# Side-chain replacements in a minibinder against a cold-shock protein

The target was a DNA-binding cold-shock protein. Its site was a face of β-strands carrying exposed aromatic side chains, bordered by loops rich in charged and polar residues.

Target sequence: MANQNIGTVKWFNSEKGFGFIQLENEDQEFFVHHSEINSSNYGRATLNDGQKVSFEIGKNDKGPQAKNVRAI

Starting binder, 82 residues: SNEEEKRQLRFLIKVVRRLKRSLEENGDLESLVSYFGMPKEFFEDLAEDADEDDEEARELIEELEELIEEVEELIEEKKRAQ

Predicted structure:
Amino acid sequence: MANQNIGTVKWFNSEKGFGFIQLENEDQEFFVHHSEINSSNYGRATLNDGQKVSFEIGKNDKGPQAKNVRAI
Amino acid sequence: SNEEEKRQLRFLIKVVRRLKRSLEENGDLESLVSYFGMPKEFFEDLAEDADEDDEEARELIEELEELIEEVEELIEEKKRAQ
Repeated sequence: MANQNIGTVKWFNSEKGFGFIQLENEDQEFFVHHSEINSSNYGRATLNDGQKVSFEIGKNDKGPQAKNVRAI
Repeated sequence: SNEEEKRQLRFLIKVVRRLKRSLEENGDLESLVSYFGMPKEFFEDLAEDADEDDEEARELIEELEELIEEVEELIEEKKRAQ
């Protein structure tokens, strides 16, 4: 099984391409950039507020963020 | 919309406040410093669209700027203690 976390999109600003995902059952939010959204849609990936997602927690130069985000 | 931007600004304030608390409680400095960089970068993007005639929006931006400055000071203090 992949390293997955379940969360809900708190908000996503489609014009600016970023938002936050709240981890399920925790008071913790993770930044998500549109480049990390896995989607079958053509064009710029986006998320809807309240959308349930699976994601991986990754680290980079800008700290913990959501990676490989997929709507479920 | 201006209401959506204000909602996002209030959310960012919540995030930065939680980060400040974690730093005060001697949280993991490296992870917290890395996480802090994201709110600052994207704050400017959101503030660019804020309605300058909206007093509440201006107050939210000012509050967020003050919080960011406080967090930067805490980070510098902790770096010197390392």

All structures and binding effects here were computed, and none was measured.

At the start, the binder's first helix laid Q8, F11 and L12 against a patch around target W11 and F20. Its second helix set M38, F42 and L46 against target F18 and F31. Each candidate was built on the best design so far, the incumbent, and compared with it. Replacements always refer to the binder.

## 1. R18→K and S31→R

This pair was predicted to leave binding about unchanged. Lysine kept the arginine's salt bridges to target D27 and E29, suggesting that either positive side chain suited this acidic edge. Binder position 31 made no lasting contact in either form. The starting design remained the incumbent.

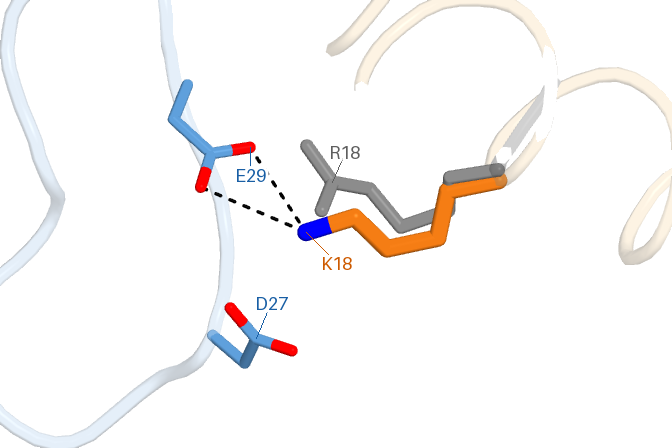
R18→K beside target D27 and E29, with the old side chain gray, the new one orange and target residues blue. The close-ups each come from a single predicted structure, whose polar contacts are dashed; some don't hold up in repeat predictions, and the text doesn't count them.

## 2. F11→W and M38→Q

Following these replacements, the target was expected to be bound less well, and neither was kept. The tryptophan still touched target K10, W11 and E29 but lost target F20, perhaps because the larger ring sat differently. Glutamine, like methionine, simply rested on target F31. Binder L46 also left target F18.

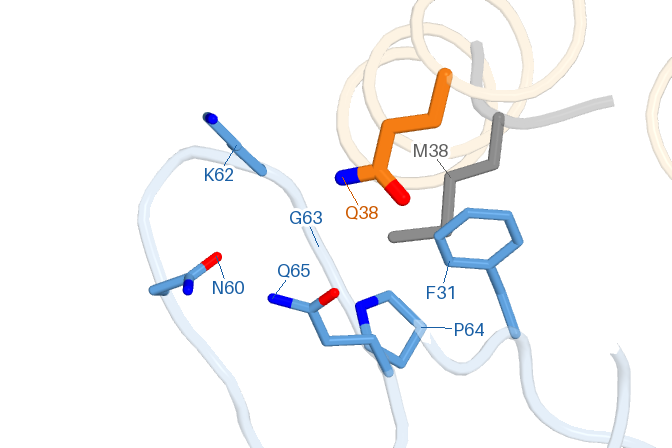
M38→Q with target F31, N60 and K62 through Q65.

## 3. M38→Q and F42→A

Under this pair, modelled affinity rose sharply, and the candidate became the incumbent. Binder Q38 retained target F31 and now reached the neighbouring loop, hydrogen bonding to N60 and pairing backbone to backbone with K62. Binder A42 lay against target F18 and F20, where phenylalanine had touched F18 and F31. Binder Y35 gained a hydrogen bond to target Q28, and binder D45 met target F18.

Glutamine had made no such loop bonds in candidate 2. Removing the bulky ring may have let the helix settle closer, although neither replacement was tested alone.

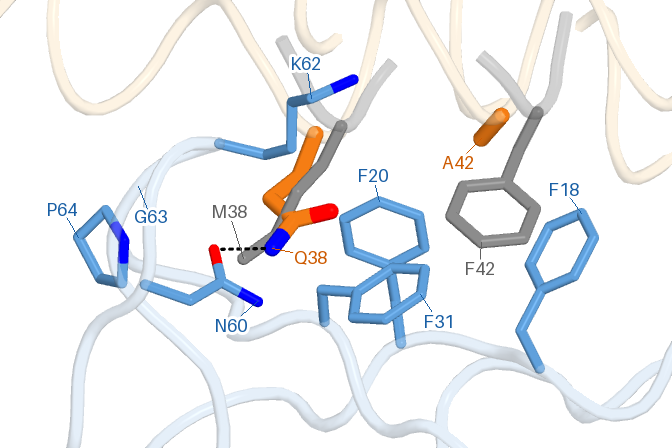
M38→Q and F42→A with target F18, F20, F31, N60 and K62.

## 4. F11→R and S34→E

The prediction for these replacements was weaker binding. Arginine formed a salt bridge with target E29, but it lost target W11 and brought positive charge near target K10. Glutamate gave up the serine's glancing contact with the target's K62 loop. The pose shifted, and binder Q8 lost its hydrogen bond to target N13. The incumbent stayed.

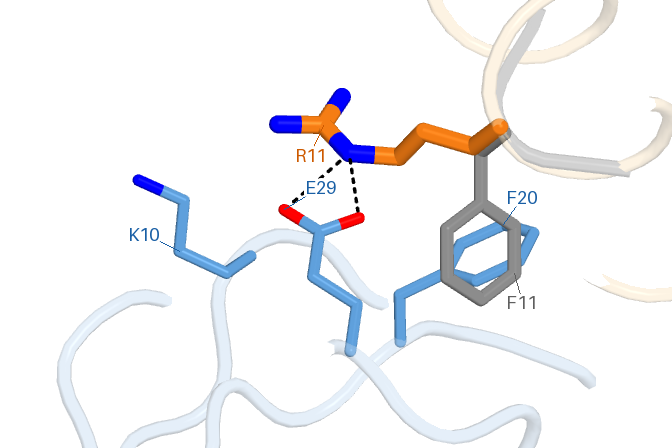
F11→R with target K10, F20 and E29, the old binder laid onto the new pose.

## 5. F11→R and L12→I

With this pair, the target was predicted to be bound far less well, and the candidate was dropped. No reliable binding arrangement emerged, so there were no new contacts to interpret. Both original side chains had rested on target F20, and disturbing them together may have undermined the first helix's hold.

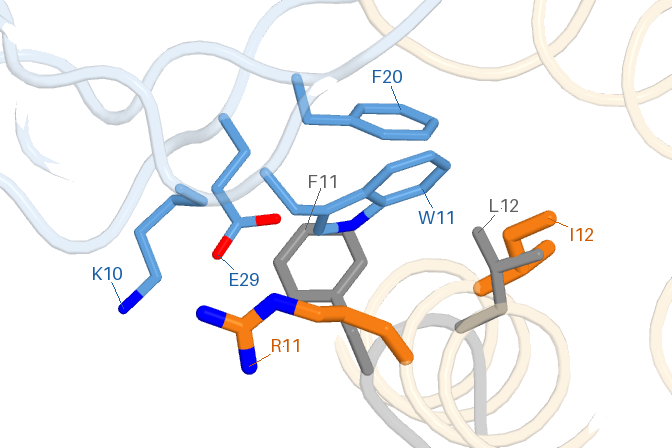
F11→R and L12→I with target K10, W11, F20 and E29.

## 6. F11→H and S34→L

Computed affinity fell steeply under these replacements, which were discarded. Histidine kept the phenylalanine's partners and added hydrogen bonds to target W11 and E29, while leucine only grazed the target's K62 loop. However, binder Y35 lost target Q28, and binder Q38 lost its bond to target N60. The new polar bonds apparently did not offset those losses or the smaller, less hydrophobic ring.

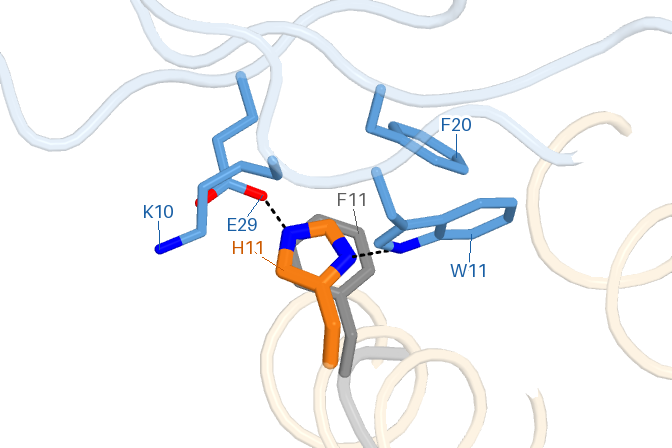
F11→H with target K10, W11, F20 and E29.

## 7. Q38→L and D45→A

These replacements were expected to weaken binding, and the incumbent held. Leucine stayed on target F31 but, lacking an amide, could not hydrogen bond to target N60, and the backbone pairing with target K62 also went. Alanine kept a backbone hydrogen bond to target K16 but lost the aspartate's salt bridge to it. Either loss could have contributed.

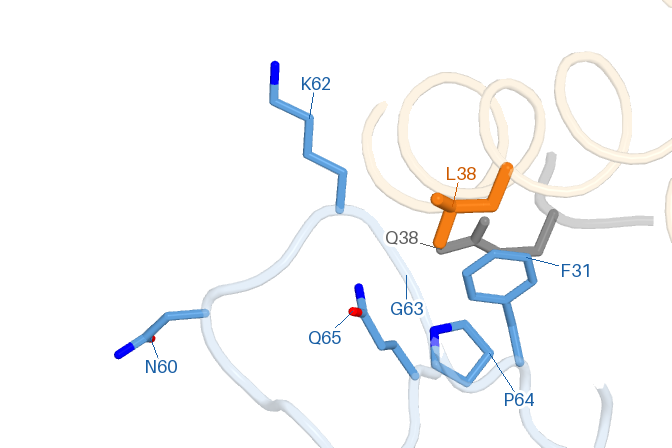
Q38→L with target F31, N60 and K62 through Q65.

## 8. R18→K and Y35→L

Following this pair, the target was predicted to be bound better, and the candidate became the incumbent. Lysine preserved the salt bridges to target D27 and E29. Leucine kept the tyrosine's contact with target P64 while giving up target Q28, hydrogen bond included. The near-neutral candidate 1 also carried R18→K, which pointed tentatively to the leucine, but the contacts did not explain the gain.

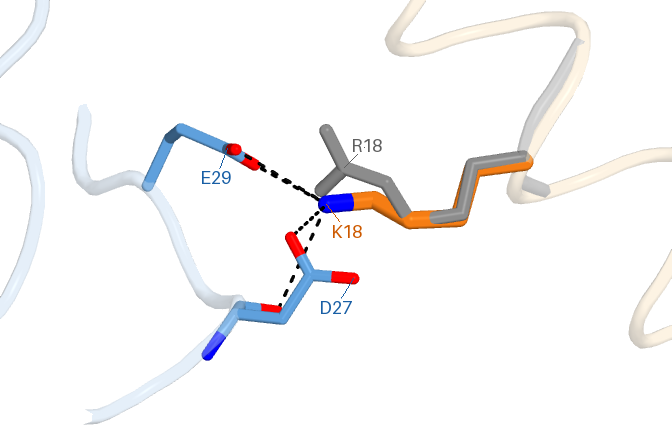
R18→K with target D27 and E29.

## 9. F11→W and P39→L

Under these replacements, modelled affinity dropped sharply, and neither was retained. Tryptophan kept the phenylalanine's partners this time, and leucine pressed on target F20, which proline had only brushed. Meanwhile binder L12 lost target F20, binder L35 lost target P64, and binder Q38 traded its bond to target N60 for one to the P64 backbone. The added bulk may have displaced these neighbours.

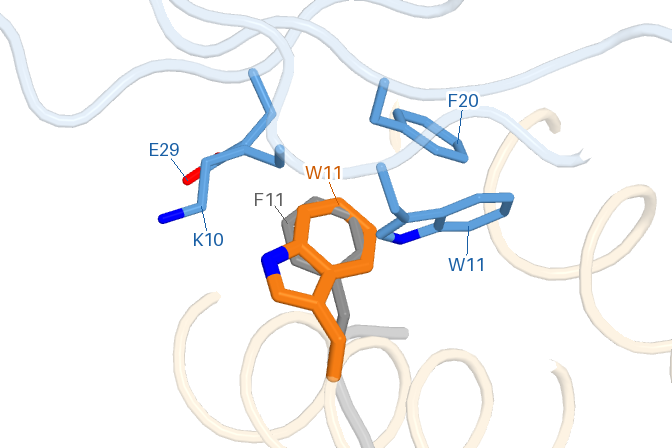
F11→W with target K10, W11, F20 and E29.

## 10. R7→M and K18→E

This pair was predicted to weaken binding greatly and was set aside. Methionine found target W11, whereas arginine had only skimmed target D49. Glutamate lost the lysine's salt bridges to target D27 and E29 and held no other contact. Placing a negative charge beside that acidic edge was the likelier cause.

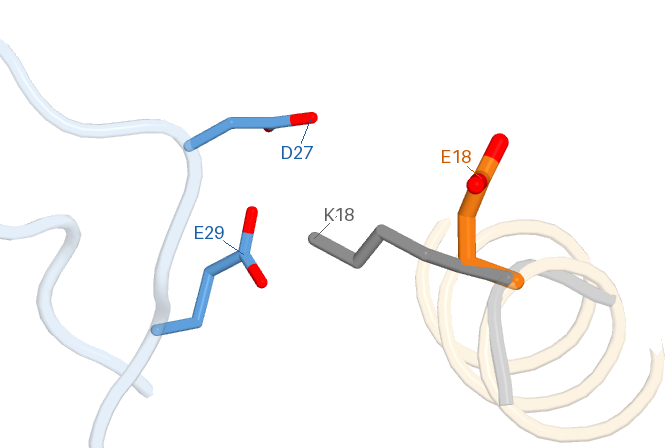
K18→E with target D27 and E29.

## 11. Q38→I and L46→W

After these replacements, the target was expected to be bound much more weakly, so the incumbent stood. Isoleucine lay on target F20 and F31 and abandoned the N60 and K62 loop. Tryptophan added target F18 to the leucine's contact with target K16, but the pose moved and binder A42 left target F20. As in candidate 7, a hydrophobic residue did not reproduce the glutamine's loop bonds.

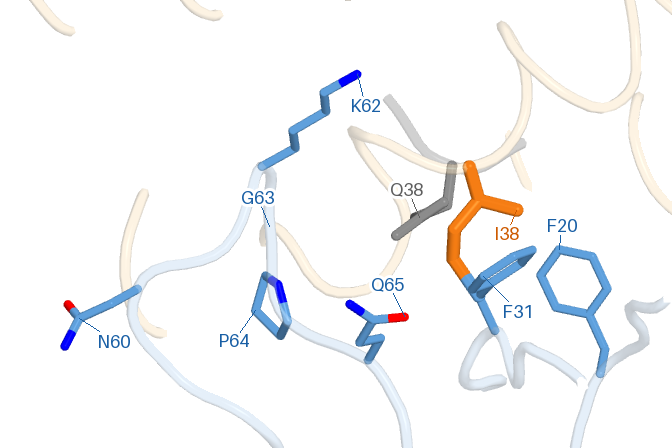
Q38→I with target F20, F31, N60 and K62 through Q65.

## 12. F11→K and L12→V

Computed affinity moved far downward with this pair, which was not carried forward. As in candidate 5, no trustworthy pose was found. A flexible, charged lysine and a shorter valine were plausibly poor substitutes for the hydrophobic surface that had covered target W11 and F20.

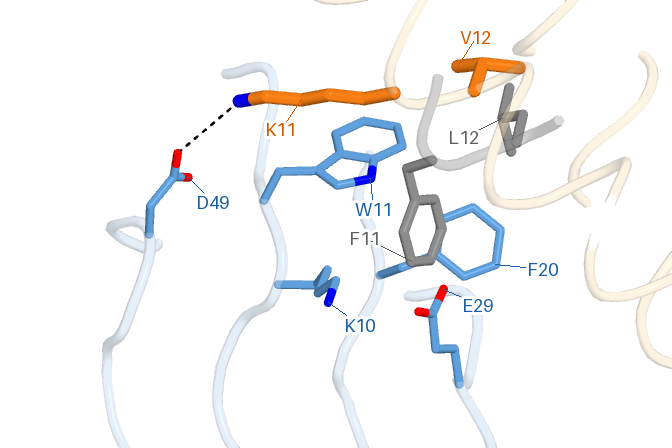
F11→K and L12→V with target K10, W11, F20 and E29.

## 13. L12→I and L46→A

The prediction here was much weaker binding, and the incumbent remained. Isoleucine touched target W11 and F18 instead of F20, and alanine touched target F18 as well as K16. The binder shifted, and its Q38 lost the bond to target N60. Since binder F11 was intact, the result suggested that at least one of these leucines helped set the pose.

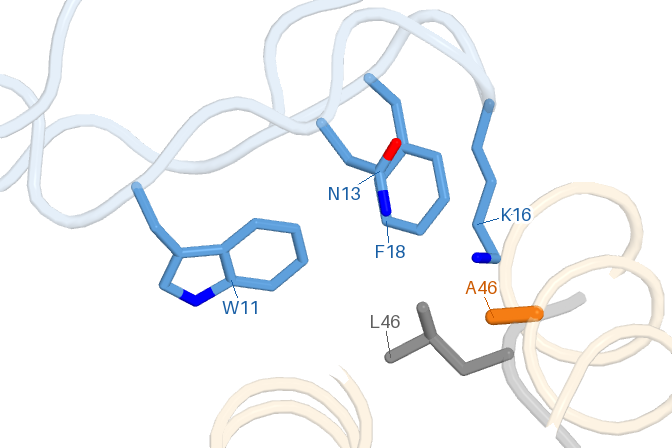
L46→A with target W11, N13, K16 and F18.

## 14. R7→Y and A42→I

Following this pair, the target was predicted to be bound far more poorly, and both replacements were dropped. Tyrosine reached target W11, and isoleucine added target F31 to the alanine's contacts with F18 and F20. Binder Q38 lost touch with target G63. The added contacts did not explain the decline, though crowding at binder position 42 would fit candidate 3.

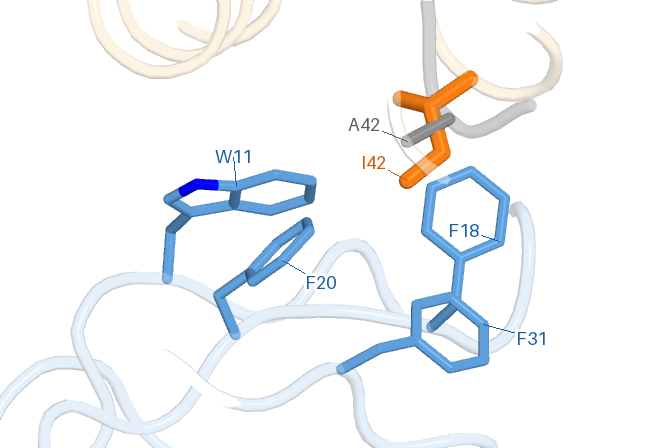
A42→I with target W11, F18, F20 and F31.

## 15. E5→D and F11→Q

Under these replacements, expected affinity fell a long way, and the incumbent was kept. The complex could not be modelled with confidence. Aspartate preserved the negative charge that had lain near target E15, so the loss of the ring against target W11 and F20 seemed the more probable cause.

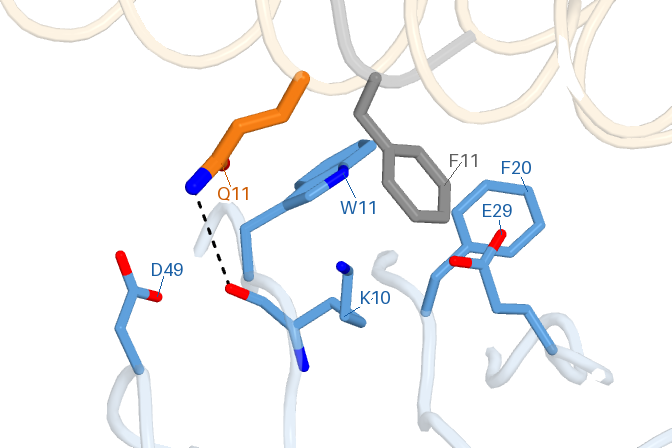
F11→Q with target K10, W11, F20 and E29.

## 16. L35→F and L46→I

This pair was predicted to make little difference to binding and was not adopted. Phenylalanine extended beyond target P64 to Q28 and F30, while isoleucine kept the leucine's contact with target K16. Binder Q38 lost its backbone pairing with target K62, and binder A42 lost target F20. Gains and losses may have cancelled.

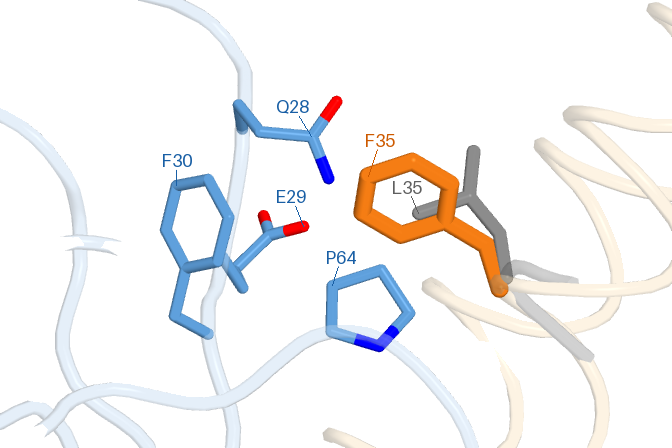
L35→F with target Q28, E29, F30 and P64.

## 17. E5→M and R7→K

With these replacements, the target was expected to be bound about as well as by the incumbent, which stayed. Methionine removed a like-charge approach to target E15, and lysine formed a salt bridge with target D49. Binder E48 also paired with target K16. These tidier charges brought no clear benefit, perhaps because water screened them at the rim.

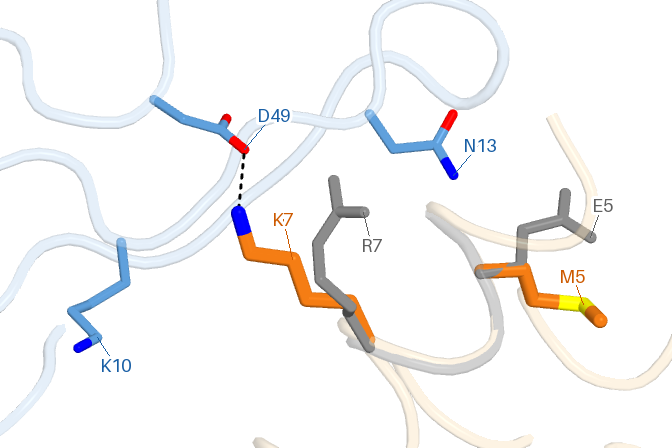
E5→M and R7→K with target K10, N13 and D49.

## 18. Q8→I and E41→N

Modelled affinity declined steeply under this pair, and it was rejected. Isoleucine stayed on target W11 but lost the glutamine's hydrogen bond to target N13. Asparagine still touched target K62 but lacked the glutamate's charge for a salt bridge. Binder L12 and A42 both left target F20, suggesting that these polar contacts helped position the hydrophobic centre.

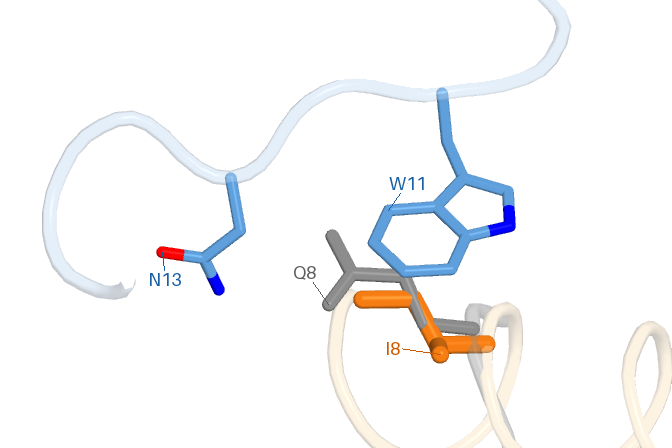
Q8→I with target W11 and N13.

## The resulting design

Candidate 8 was the best overall, carrying R18→K, Y35→L, M38→Q and F42→A. It had a confidently modelled interface and was predicted to bind far better than the starting design.

Final sequence: SNEEEKRQLRFLIKVVRKLKRSLEENGDLESLVSLFGQPKEAFEDLAEDADEDDEEARELIEELEELIEEVEELIEEKKRAQ

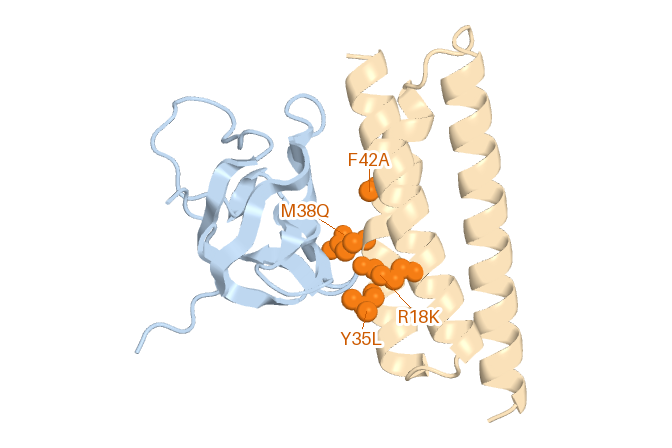
The final complex, with the target pale blue, the binder pale orange and side chains differing from the start shown as orange spheres.

## What the predictions favored

Because replacements came in pairs, these preferences were inferences. Over the target's aromatic face, the predictions favored binder F11 against W11 and F20, leucine beside it at position 12, and a small alanine at position 42 over F18 and F20. Binder position 35 accepted leucine or phenylalanine against target P64, and position 46 accepted leucine or isoleucine against target K16.

Around that centre, they favored glutamine at binder position 38 for the target's N60 and K62 loop, and at position 8 for target N13. The best design also set a positive side chain at binder position 18 against target D27 and E29, binder E41 against target K62, and binder D45 and D49 against target K16.

The predictions argued against exchanging binder F11, whose every replacement came with weaker modelled binding. They also disfavored β-branched residues at binder position 12, a negative charge at 18, aliphatic replacements for the glutamines at 8 and 38, and added bulk at 39 or 42. New contacts tended not to pay when the established ones at target F20 or the N60 loop were lost.